# Editing an antibody against L-rhamnose mutarotase

Our target is bacterial L-rhamnose mutarotase: MKRYCLALDLHDNPELVAQYEHWHKPENFRPEIKQSILEAGITNMEIYRFGTRLFMIMDTDDNFSFERKAAMDAANPQVQDWENFVWQFQKPVPGAKAGEKWTLMDNIFKL

We start from this antibody Fv, numbered sequentially along each chain: VH: QVQLVQSGAEVKKPGASVKVSCKAFGYTFTDYFIHWVRQAPGQGLEWVGWINAGTGVTNYAQKFQGRVTMTRDTSISTAYMELSRLRSDDTAVYYCARQPRGEPGGYIWGQGTMVTVSS VL: DIQMTQSPSSVSASVGDRVTIACRASESIFKMLNWYQQRPGKAPQLLIYATKNRASGVPSRFSGSGSGTDFTLTINSLQPEDFATYYCQQTLRSPYTFGGGTKLEIK

Computed backbone of the complex, before any changes:
């Protein structure tokens, strides 16, 4: 099992923040996106919000790679539609690379 | 000033192809999606597809699959839409539009490019 | 595909009137709906995003409401510059379909 932590921002608009959260409730989340996440070898995913900052915890099997997931996503029209849809709510964190959305965080401490 | 400037009007015969350009000014081109929307004379708006300017990934309406190709050149901040095997019902004004990223300014539209397909 | 149905297709009204334009989605789109104004020979311009949020510079006489499948654009105290065609568009999933348009004519 591997763990990754990623950051992303939301635009500072309370209605758009609420809509973003609406679409991540289990009953509203697109089943094809859930399936794509599981097929990439992601075994658990949680997203937390504080103000306009998002924090994702992602647990994966040992075969997971970001490169393979990116290739799977690029070939999946349903994932591409979801990525386009959520773009209206999201903005990259400061320092993110061009075209990058979720930015991988450094693990700076483990007890 | 944020602005999209499109190439000029085109007249084509059935069976030909057309390539419309959309040059972006005043913002970071690779951070946004560009949509293409067309409007036949006297008709409503029709969504053709989008391109992610940063990655080059595209999504097309089913009706245009196999006939439309959207590309971009990041070195000159320009998006392109090419439509092949033209027929008379492709006669329309073709707009490019920059998708907003949650800000209240909304889509930024190009001025439109008239494409006329006639024998 | 999500079908968007607009009504009426045209409406005539006088300056100062209140005008209501309806838009109906073939399936629930929650609040993922935009309204556009298009003047003859011009590109469309965003009026309302996410059902009820006015775009920058849009006068307060324009308001949007609705959720699910039924949406409304309301223009209070119609002005001469409001003579245009109005479109709704769903923004939930591709293809990002538009309504057929409503032409507003000032008497």
């Amino acid at each position: 099992m591997k763990r990754y932590c990623l950051a992303l921002d939301l635009h500072d608009n309370p209605e758009l923040v609420a809509q973003y959260e609406h679409w991540h409730k289990p009953e509203n989340f697109r089943p094809e996106i859930k399936q794509s996440i599981l097929e990439a070898g992601i075994t658990n995913m949680e997203i937390y919000r504080f103000g306009t900052r998002l924090f994702m915890i992602m647990d994966t099997d040992d075969n997971f790679s970001f490169e393979r997931k990116a290739a799977m996503d690029a070939a999946n029209p349903q994932v591409q539609d979801w990525e386009n849809f959520v773009w209206q709510f999201q903005k990259p964190v400061p320092g993110a690379k061009a075209g990058e959305k979720w930015t991988l965080m450094d693990n700076i401490f483990k007890l | 000033q944020v602005q999209l400037v499109q190439s000029g009007a085109e007249v084509k015969k059935p069976g030909a192809s057309v390539k419309v350009s959309c040059k972006a000014f005043g913002y970071t081109f690779t951070d946004y999606f560009i949509h293409w929307v067309r409007q036949a004379p006297g008709q409503g708006l029709e969504w053709v597809g989008w391109i992610n300017a940063g990655t080059g990934v595209t999504n097309y309406a089913q009706k245009f699959q196999g006939r439309v190709t959207m590309t971009r050149d990041t070195s000159i901040s320009t998006a392109y839409m090419e439509l092949s095997r033209l027929r008379s019902d492709d006669t329309a004004v073709y707009y490019c539009a920059r998708q907003p990223r949650g800000e209240p300014g909304g889509y930024i539209w190009g001025q439109g490019t008239m494409v006329t397909v006639s024998s | 595909d999500i079908q968007m149905t607009q009504s009426p297709s045209s409406v005539s009204a006088s300056v100062g009137d209140r005008v209501t334009i309806a838009c109906r989605a073939s399936e629930s789109i929650f609040k993922m709906l935009n309204w556009y104004q298009q003047r003859p020979g011009k590109a469309p311009q965003l009026l309302i995003y996410a059902t009820k949020n006015r775009a920058s510079g849009v006068p307060s006489r324009f308001s949007g409401s609705g959720s699910g499948t039924d949406f409304t654009l309301t223009i209070n105290s119609l002005q001469p510059e409001d003579f245009a065609t109005y479109y709704c568009q769903q923004t939930l999933r591709s293809p990002y379909t538009f309504g057929g348009g409503t032409k507003l004519e000032i008497k």

Every structure and binding outcome here comes from computation, and none has been measured.

## VL Met32 to Asn and VL Asn53 to Leu

VL Met32 rests against the target's Gln19, Trp23, Phe85 and Phe89, while VL Asn53 hydrogen-bonds to its Glu15. If we test Asn and Leu in their places, the pair should come out ahead of the starting design.

Asn32 now hydrogen-bonds to Gln19 and Trp23 while staying against Phe85, and Leu53 lies against target Glu15 and Leu16. VL Lys31 also gains a salt bridge to Glu15. Better-satisfied polar groups and new nonpolar contact may both help. This becomes the reference, our best design so far and the base for further edits.

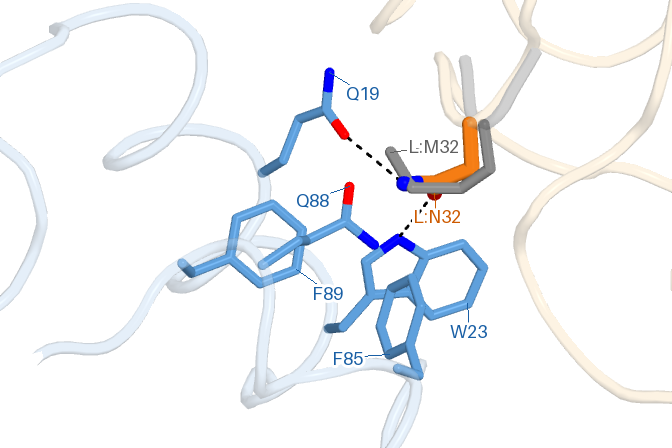
VL Met32 to Asn, old side chain gray and new orange, with target Gln19, Trp23 and Phe85 among the blue residues. Dashes in these pictures mark polar contacts in a single prediction; the text follows the consensus of the predictions, so the two can differ.

## VL Phe30 to His and VL Leu92 to Phe

VL Phe30 covers target Gln19, His22 and Trp23. VL Leu92 contacts target Trp23 and Phe85, and its backbone bonds to Arg30. The mutant is predicted to bind far less avidly than the reference.

His30 keeps only Trp23, and Phe92 trades Phe85 for side-chain contact with Arg30. Both edits probably loosen the fit around this aromatic patch, and neither stays.

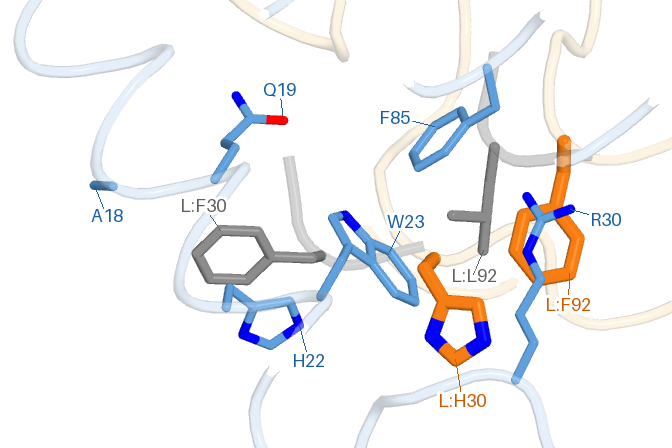
VL Phe30 to His and Leu92 to Phe, near target Gln19, His22, Trp23, Arg30 and Phe85.

## VH Thr55 to Val and VH Val57 to Thr

VH Thr55 has no lasting contact, and VH Val57 leans on target Gln80. In silico, exchanging these residues improves affinity over the reference.

Val55 reaches target Ala74. Thr57 hydrogen-bonds to that alanine's backbone and contacts target Pro77 and Gln80. Valine and threonine are similar in shape, so the gain plausibly comes from moving a hydroxyl to where it has a partner. Both edits enter the reference.

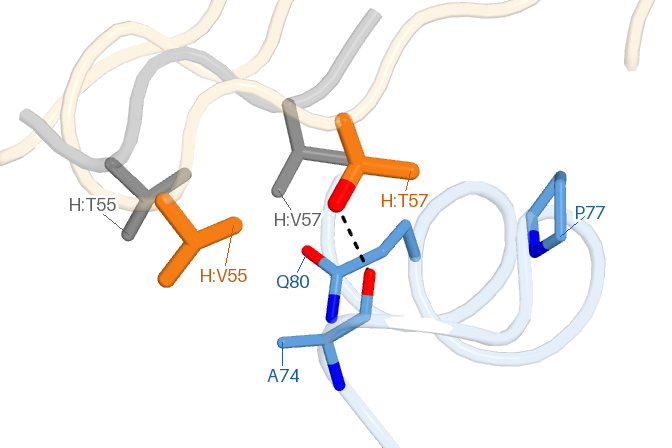
VH Thr55 to Val and Val57 to Thr, beside target Ala74, Pro77 and Gln80.

## VH Gln99 to Trp and VL Leu92 to Asp

Here VH Gln99 only grazes target Asn84, while VL Leu92 sits against target Trp23 and Phe85. If tested, this pair should finish behind the reference.

Trp99 gains nothing for its bulk, Asp92 loses Phe85, and VL Leu53 slips off the target. A charge beside two aromatic rings is a likely cost, though we can't separate the edits. We keep the reference.

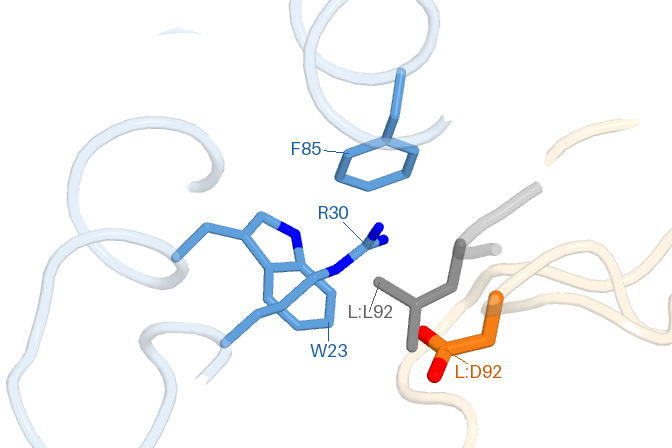
VL Leu92 to Asp, with target Trp23, Arg30 and Phe85.

## VH Pro100 to Phe and VL Asn32 to Thr

VH Pro100 brushes target Trp87 and Gln88, and VL Asn32 bonds to target Gln19 and Trp23. We expect this mutant to bind about as well as the reference.

Thr32 gives up those hydrogen bonds but touches Trp23 and Phe85, while Phe100 settles against Gln88. Perhaps a loss and a gain cancel. Neither edit is kept.

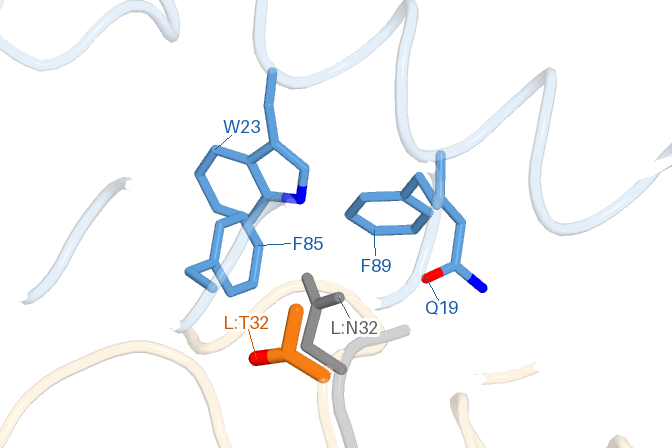
VL Asn32 to Thr, among target Gln19, Trp23, Phe85 and Phe89.

## VH Trp50 to Thr and VH Pro104 to Thr

VH Trp50 lies across target Gln80 and Asp81, hydrogen-bonding to the latter, and VH Pro104 meets target His11. With two threonines, computed affinity declines relative to the reference.

Thr50 scarcely reaches target Asn84, and Thr104 holds no contact. Lost surface is the likely cause, so we drop both.

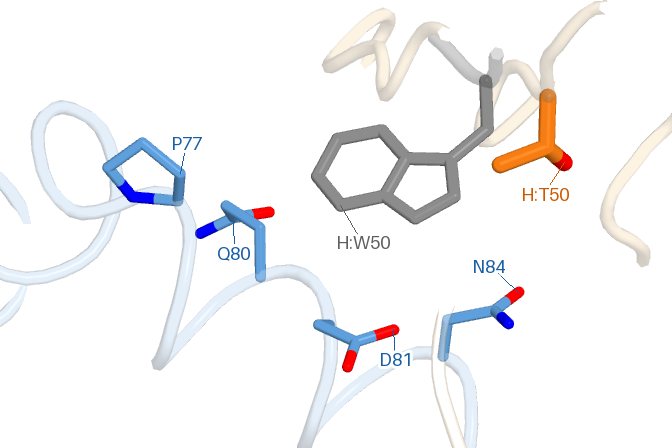
VH Trp50 to Thr, facing target Gln80, Asp81 and Asn84.

## VH Glu103 to Gln and VL Tyr96 to Asn

Going into this step, VH Glu103 skims target His11, and VL Tyr96 hydrogen-bonds to target Asp81 and Asn84. Put to the test, the pair should come out about level with the reference.

Gln103 changes little, yet Asn96 loses both bonds, and VH Trp50 loses its own to Asp81. The contacts don't explain why that costs so little. The reference stands.

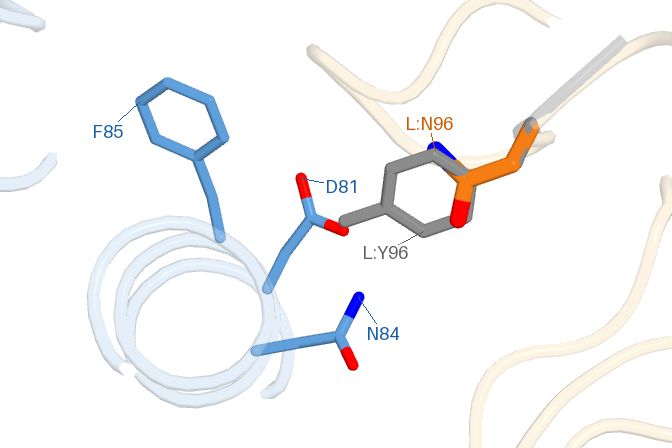
VL Tyr96 to Asn, near target Asp81, Asn84 and Phe85.

## VH Trp50 to Ile and VL Ala50 to Tyr

VH Trp50, remember, covers target Gln80 and Asp81. VL Ala50 just reaches target Leu16 and Gln19. This mutant is predicted to bind much less avidly than the reference.

VL Tyr50 finds target Leu16 and Phe89 and bonds to Gln88, but VH Ile50 contacts only target Asn84. VH His35 and Asn52 lose hydrogen bonds too. Removing the large VH ring probably outweighs the new contacts, although the tyrosine could itself disturb the fit. We keep neither.

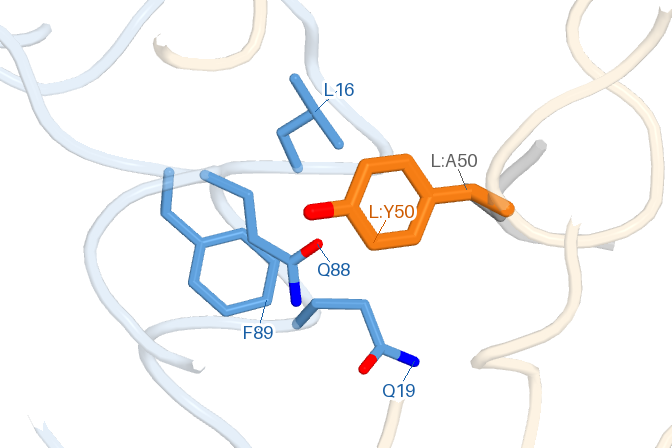
VL Ala50 to Tyr, with target Leu16, Gln19, Gln88 and Phe89.

## VL Asn32 to Tyr and VL Leu53 to Gln

VL Asn32 bonds to target Gln19 and Trp23, and VL Leu53 rests on target Glu15 and Leu16. In silico, the variant's affinity falls below that of the reference.

Tyr32 preserves both bonds, but Gln53 leaves the target and the antibody shifts position. The bulkier ring may force that shift, or the missing leucine may allow it. Both edits are set aside.

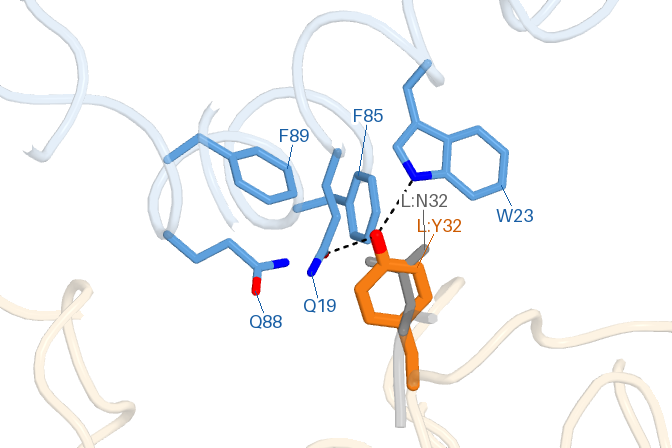
VL Asn32 to Tyr, beside target Gln19, Trp23 and Phe85.

## VH Trp50 to Tyr and VH Pro100 to Gly

Again VH Trp50 starts on target Gln80 and Asp81, with VH Pro100 lightly touching target Trp87 and Gln88. If we test this pair, it should come out ahead of the reference.

Tyr50 hydrogen-bonds to both the side chain and backbone of Asp81 and lies against target Asn84. Unlike threonine or isoleucine, it keeps an aromatic ring, which seems to suit this helix. Gly100 makes little contact, but its flexibility may help VH Arg101 form a new bond to the backbone of target Gln90. Both edits join the reference.

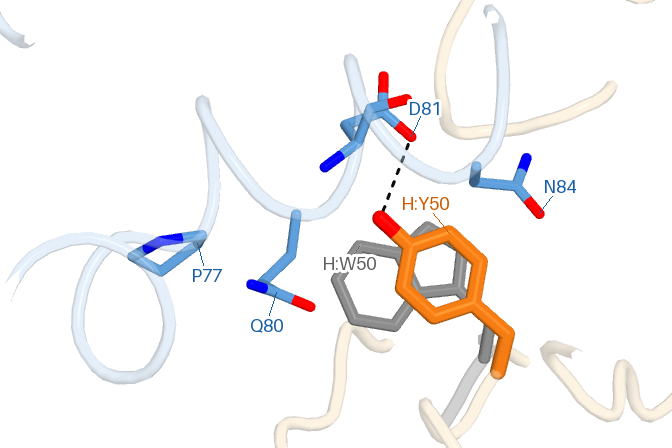
VH Trp50 to Tyr, facing target Gln80, Asp81 and Asn84.

## VH Gln99 to Asp and VL Leu53 to Asn

VH Gln99 now bonds to the side chain and backbone of target Asn84 and contacts Trp87. VL Leu53 still covers target Glu15 and Leu16. We expect this mutant to bind far less avidly than the reference.

Asp99 loses both bonds, probably because it is shorter and its carboxylate cannot donate a hydrogen bond. Asn53 swaps the leucine's contacts for a bond to target Asn13. Either could hurt, and neither stays.

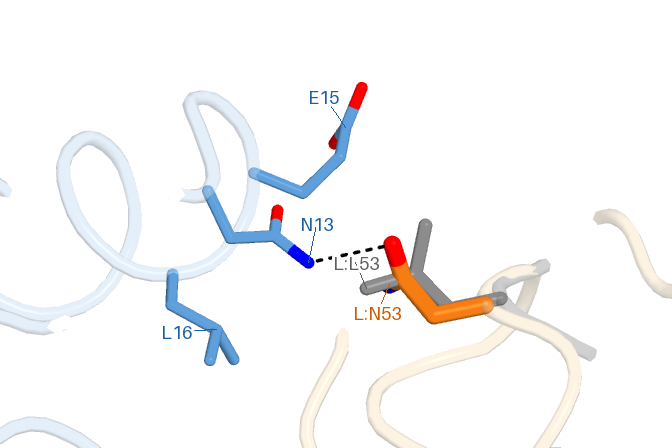
VL Leu53 to Asn, near target Asn13, Glu15 and Leu16.

## VH Arg101 to Tyr and VH Gly105 to Ile

VH Arg101 touches target His11 and Trp87 and bonds to the Gln90 backbone, while VH Gly105 grazes target Gln88. Modelled affinity drops far below that of the reference.

Tyr101 spreads over target Trp87, Gln90, Lys91, Pro92 and Lys101, but lacks the arginine's bond, and Ile105 finds no partner. VH Asp31 and Tyr32 also let go of Trp87. The edits may reshape the loop at its neighbours' expense, so we discard them.

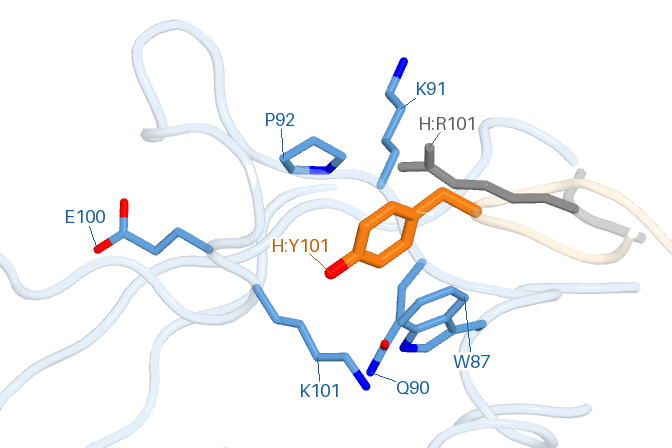
VH Arg101 to Tyr, with the old binder overlaid on the new pose, near target Trp87, Gln90, Lys91 and Pro92.

## VH Asp31 to Glu and VH Asn52 to Phe

VH Asp31 bonds through its backbone to target Trp87, and VH Asn52 bonds to target Gln80. In a test, this pair should trail the reference.

Both bonds disappear, and the new residues merely brush Trp87. Phenylalanine has no polar group to offer Gln80, which may be part of the cost. The reference is unchanged.

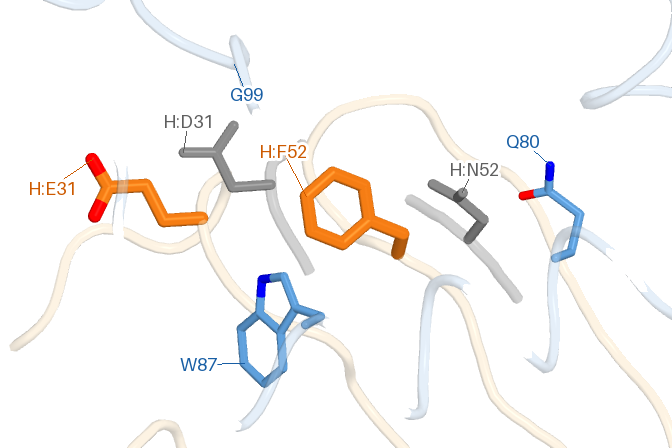
VH Asp31 to Glu and Asn52 to Phe, with target Gln80, Trp87 and Gly99.

## VL Asn32 to Thr and VL Thr51 to Ala

This step pairs VL Asn32, bonded to target Gln19 and Trp23, with VL Thr51, which stays clear of the target. The mutant is predicted to bind less avidly than the reference.

Thr32 again loses both bonds, and Ala51 adds no contact. That suggests the asparagine matters, though Ala51 might act indirectly. We keep neither edit.

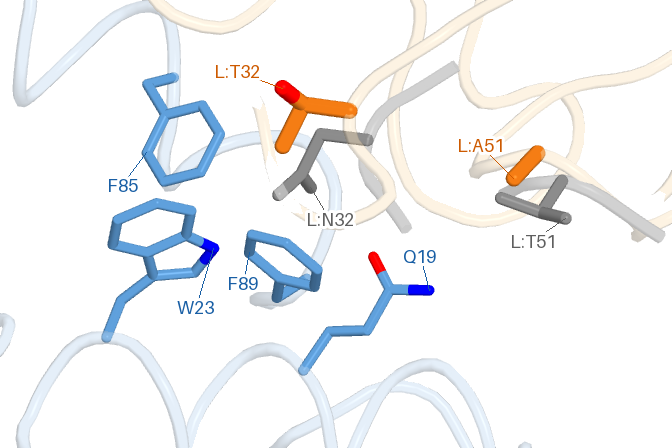
VL Asn32 to Thr and Thr51 to Ala, with target Gln19, Trp23, Phe85 and Phe89.

## VH Asn52 to His and VL Ile29 to Phe

VH Asn52 bonds to target Gln80, and VL Ile29 hardly reaches target Trp23. In silico, affinity declines steeply relative to the reference.

His52 loses the target, and VH Phe33 and Val55 shed contacts as well. Phe29 gains nothing and may crowd its own loop. The lost Gln80 bond probably contributes, and both edits go.

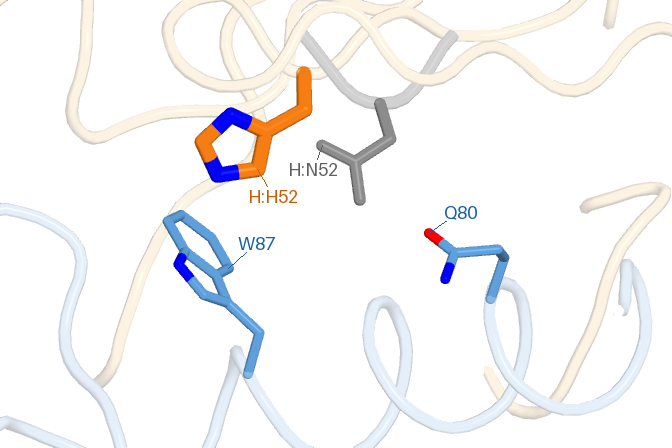
VH Asn52 to His, near target Gln80 and Trp87.

## The edits carried forward

Our best design carries VH Trp50 to Tyr, Thr55 to Val, Val57 to Thr and Pro100 to Gly, plus VL Met32 to Asn and Asn53 to Leu. It is predicted to bind far better than the start, with a confidently modelled interface.

Here is its sequence: VH: QVQLVQSGAEVKKPGASVKVSCKAFGYTFTDYFIHWVRQAPGQGLEWVGYINAGVGTTNYAQKFQGRVTMTRDTSISTAYMELSRLRSDDTAVYYCARQGRGEPGGYIWGQGTMVTVSS VL: DIQMTQSPSSVSASVGDRVTIACRASESIFKNLNWYQQRPGKAPQLLIYATKLRASGVPSRFSGSGSGTDFTLTINSLQPEDFATYYCQQTLRSPYTFGGGTKLEIK

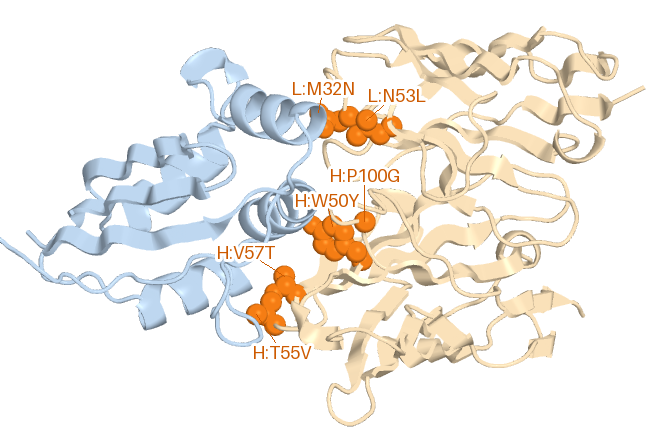
The whole final complex, target pale blue and binder pale orange, with side chains that differ from the start as orange spheres.

So what does this target want? Our edits came in pairs, so each preference is an inference. Along target Ala74 to Asn84, the predictions favor an aromatic ring at VH 50, especially tyrosine, amides at VH 52 and 99, and Val55 with Thr57. Near target Trp87 and Gln90, they favor VH Arg101 with glycines at 100 and 105.

Around target Gln19, Trp23 and Phe85, they favor a compact hydrogen-bonding amide at VL 32, flanked by nonpolar VL Phe30 and Leu92. Against target Glu15 and Leu16, they favor leucine at VL 53.

They argue against removing the ring at VH 50, adding one at VH 52, or placing aspartate at VH 99 or VL 92. Above all, they disfavor bulk that buys new contacts while displacing those its neighbours already make.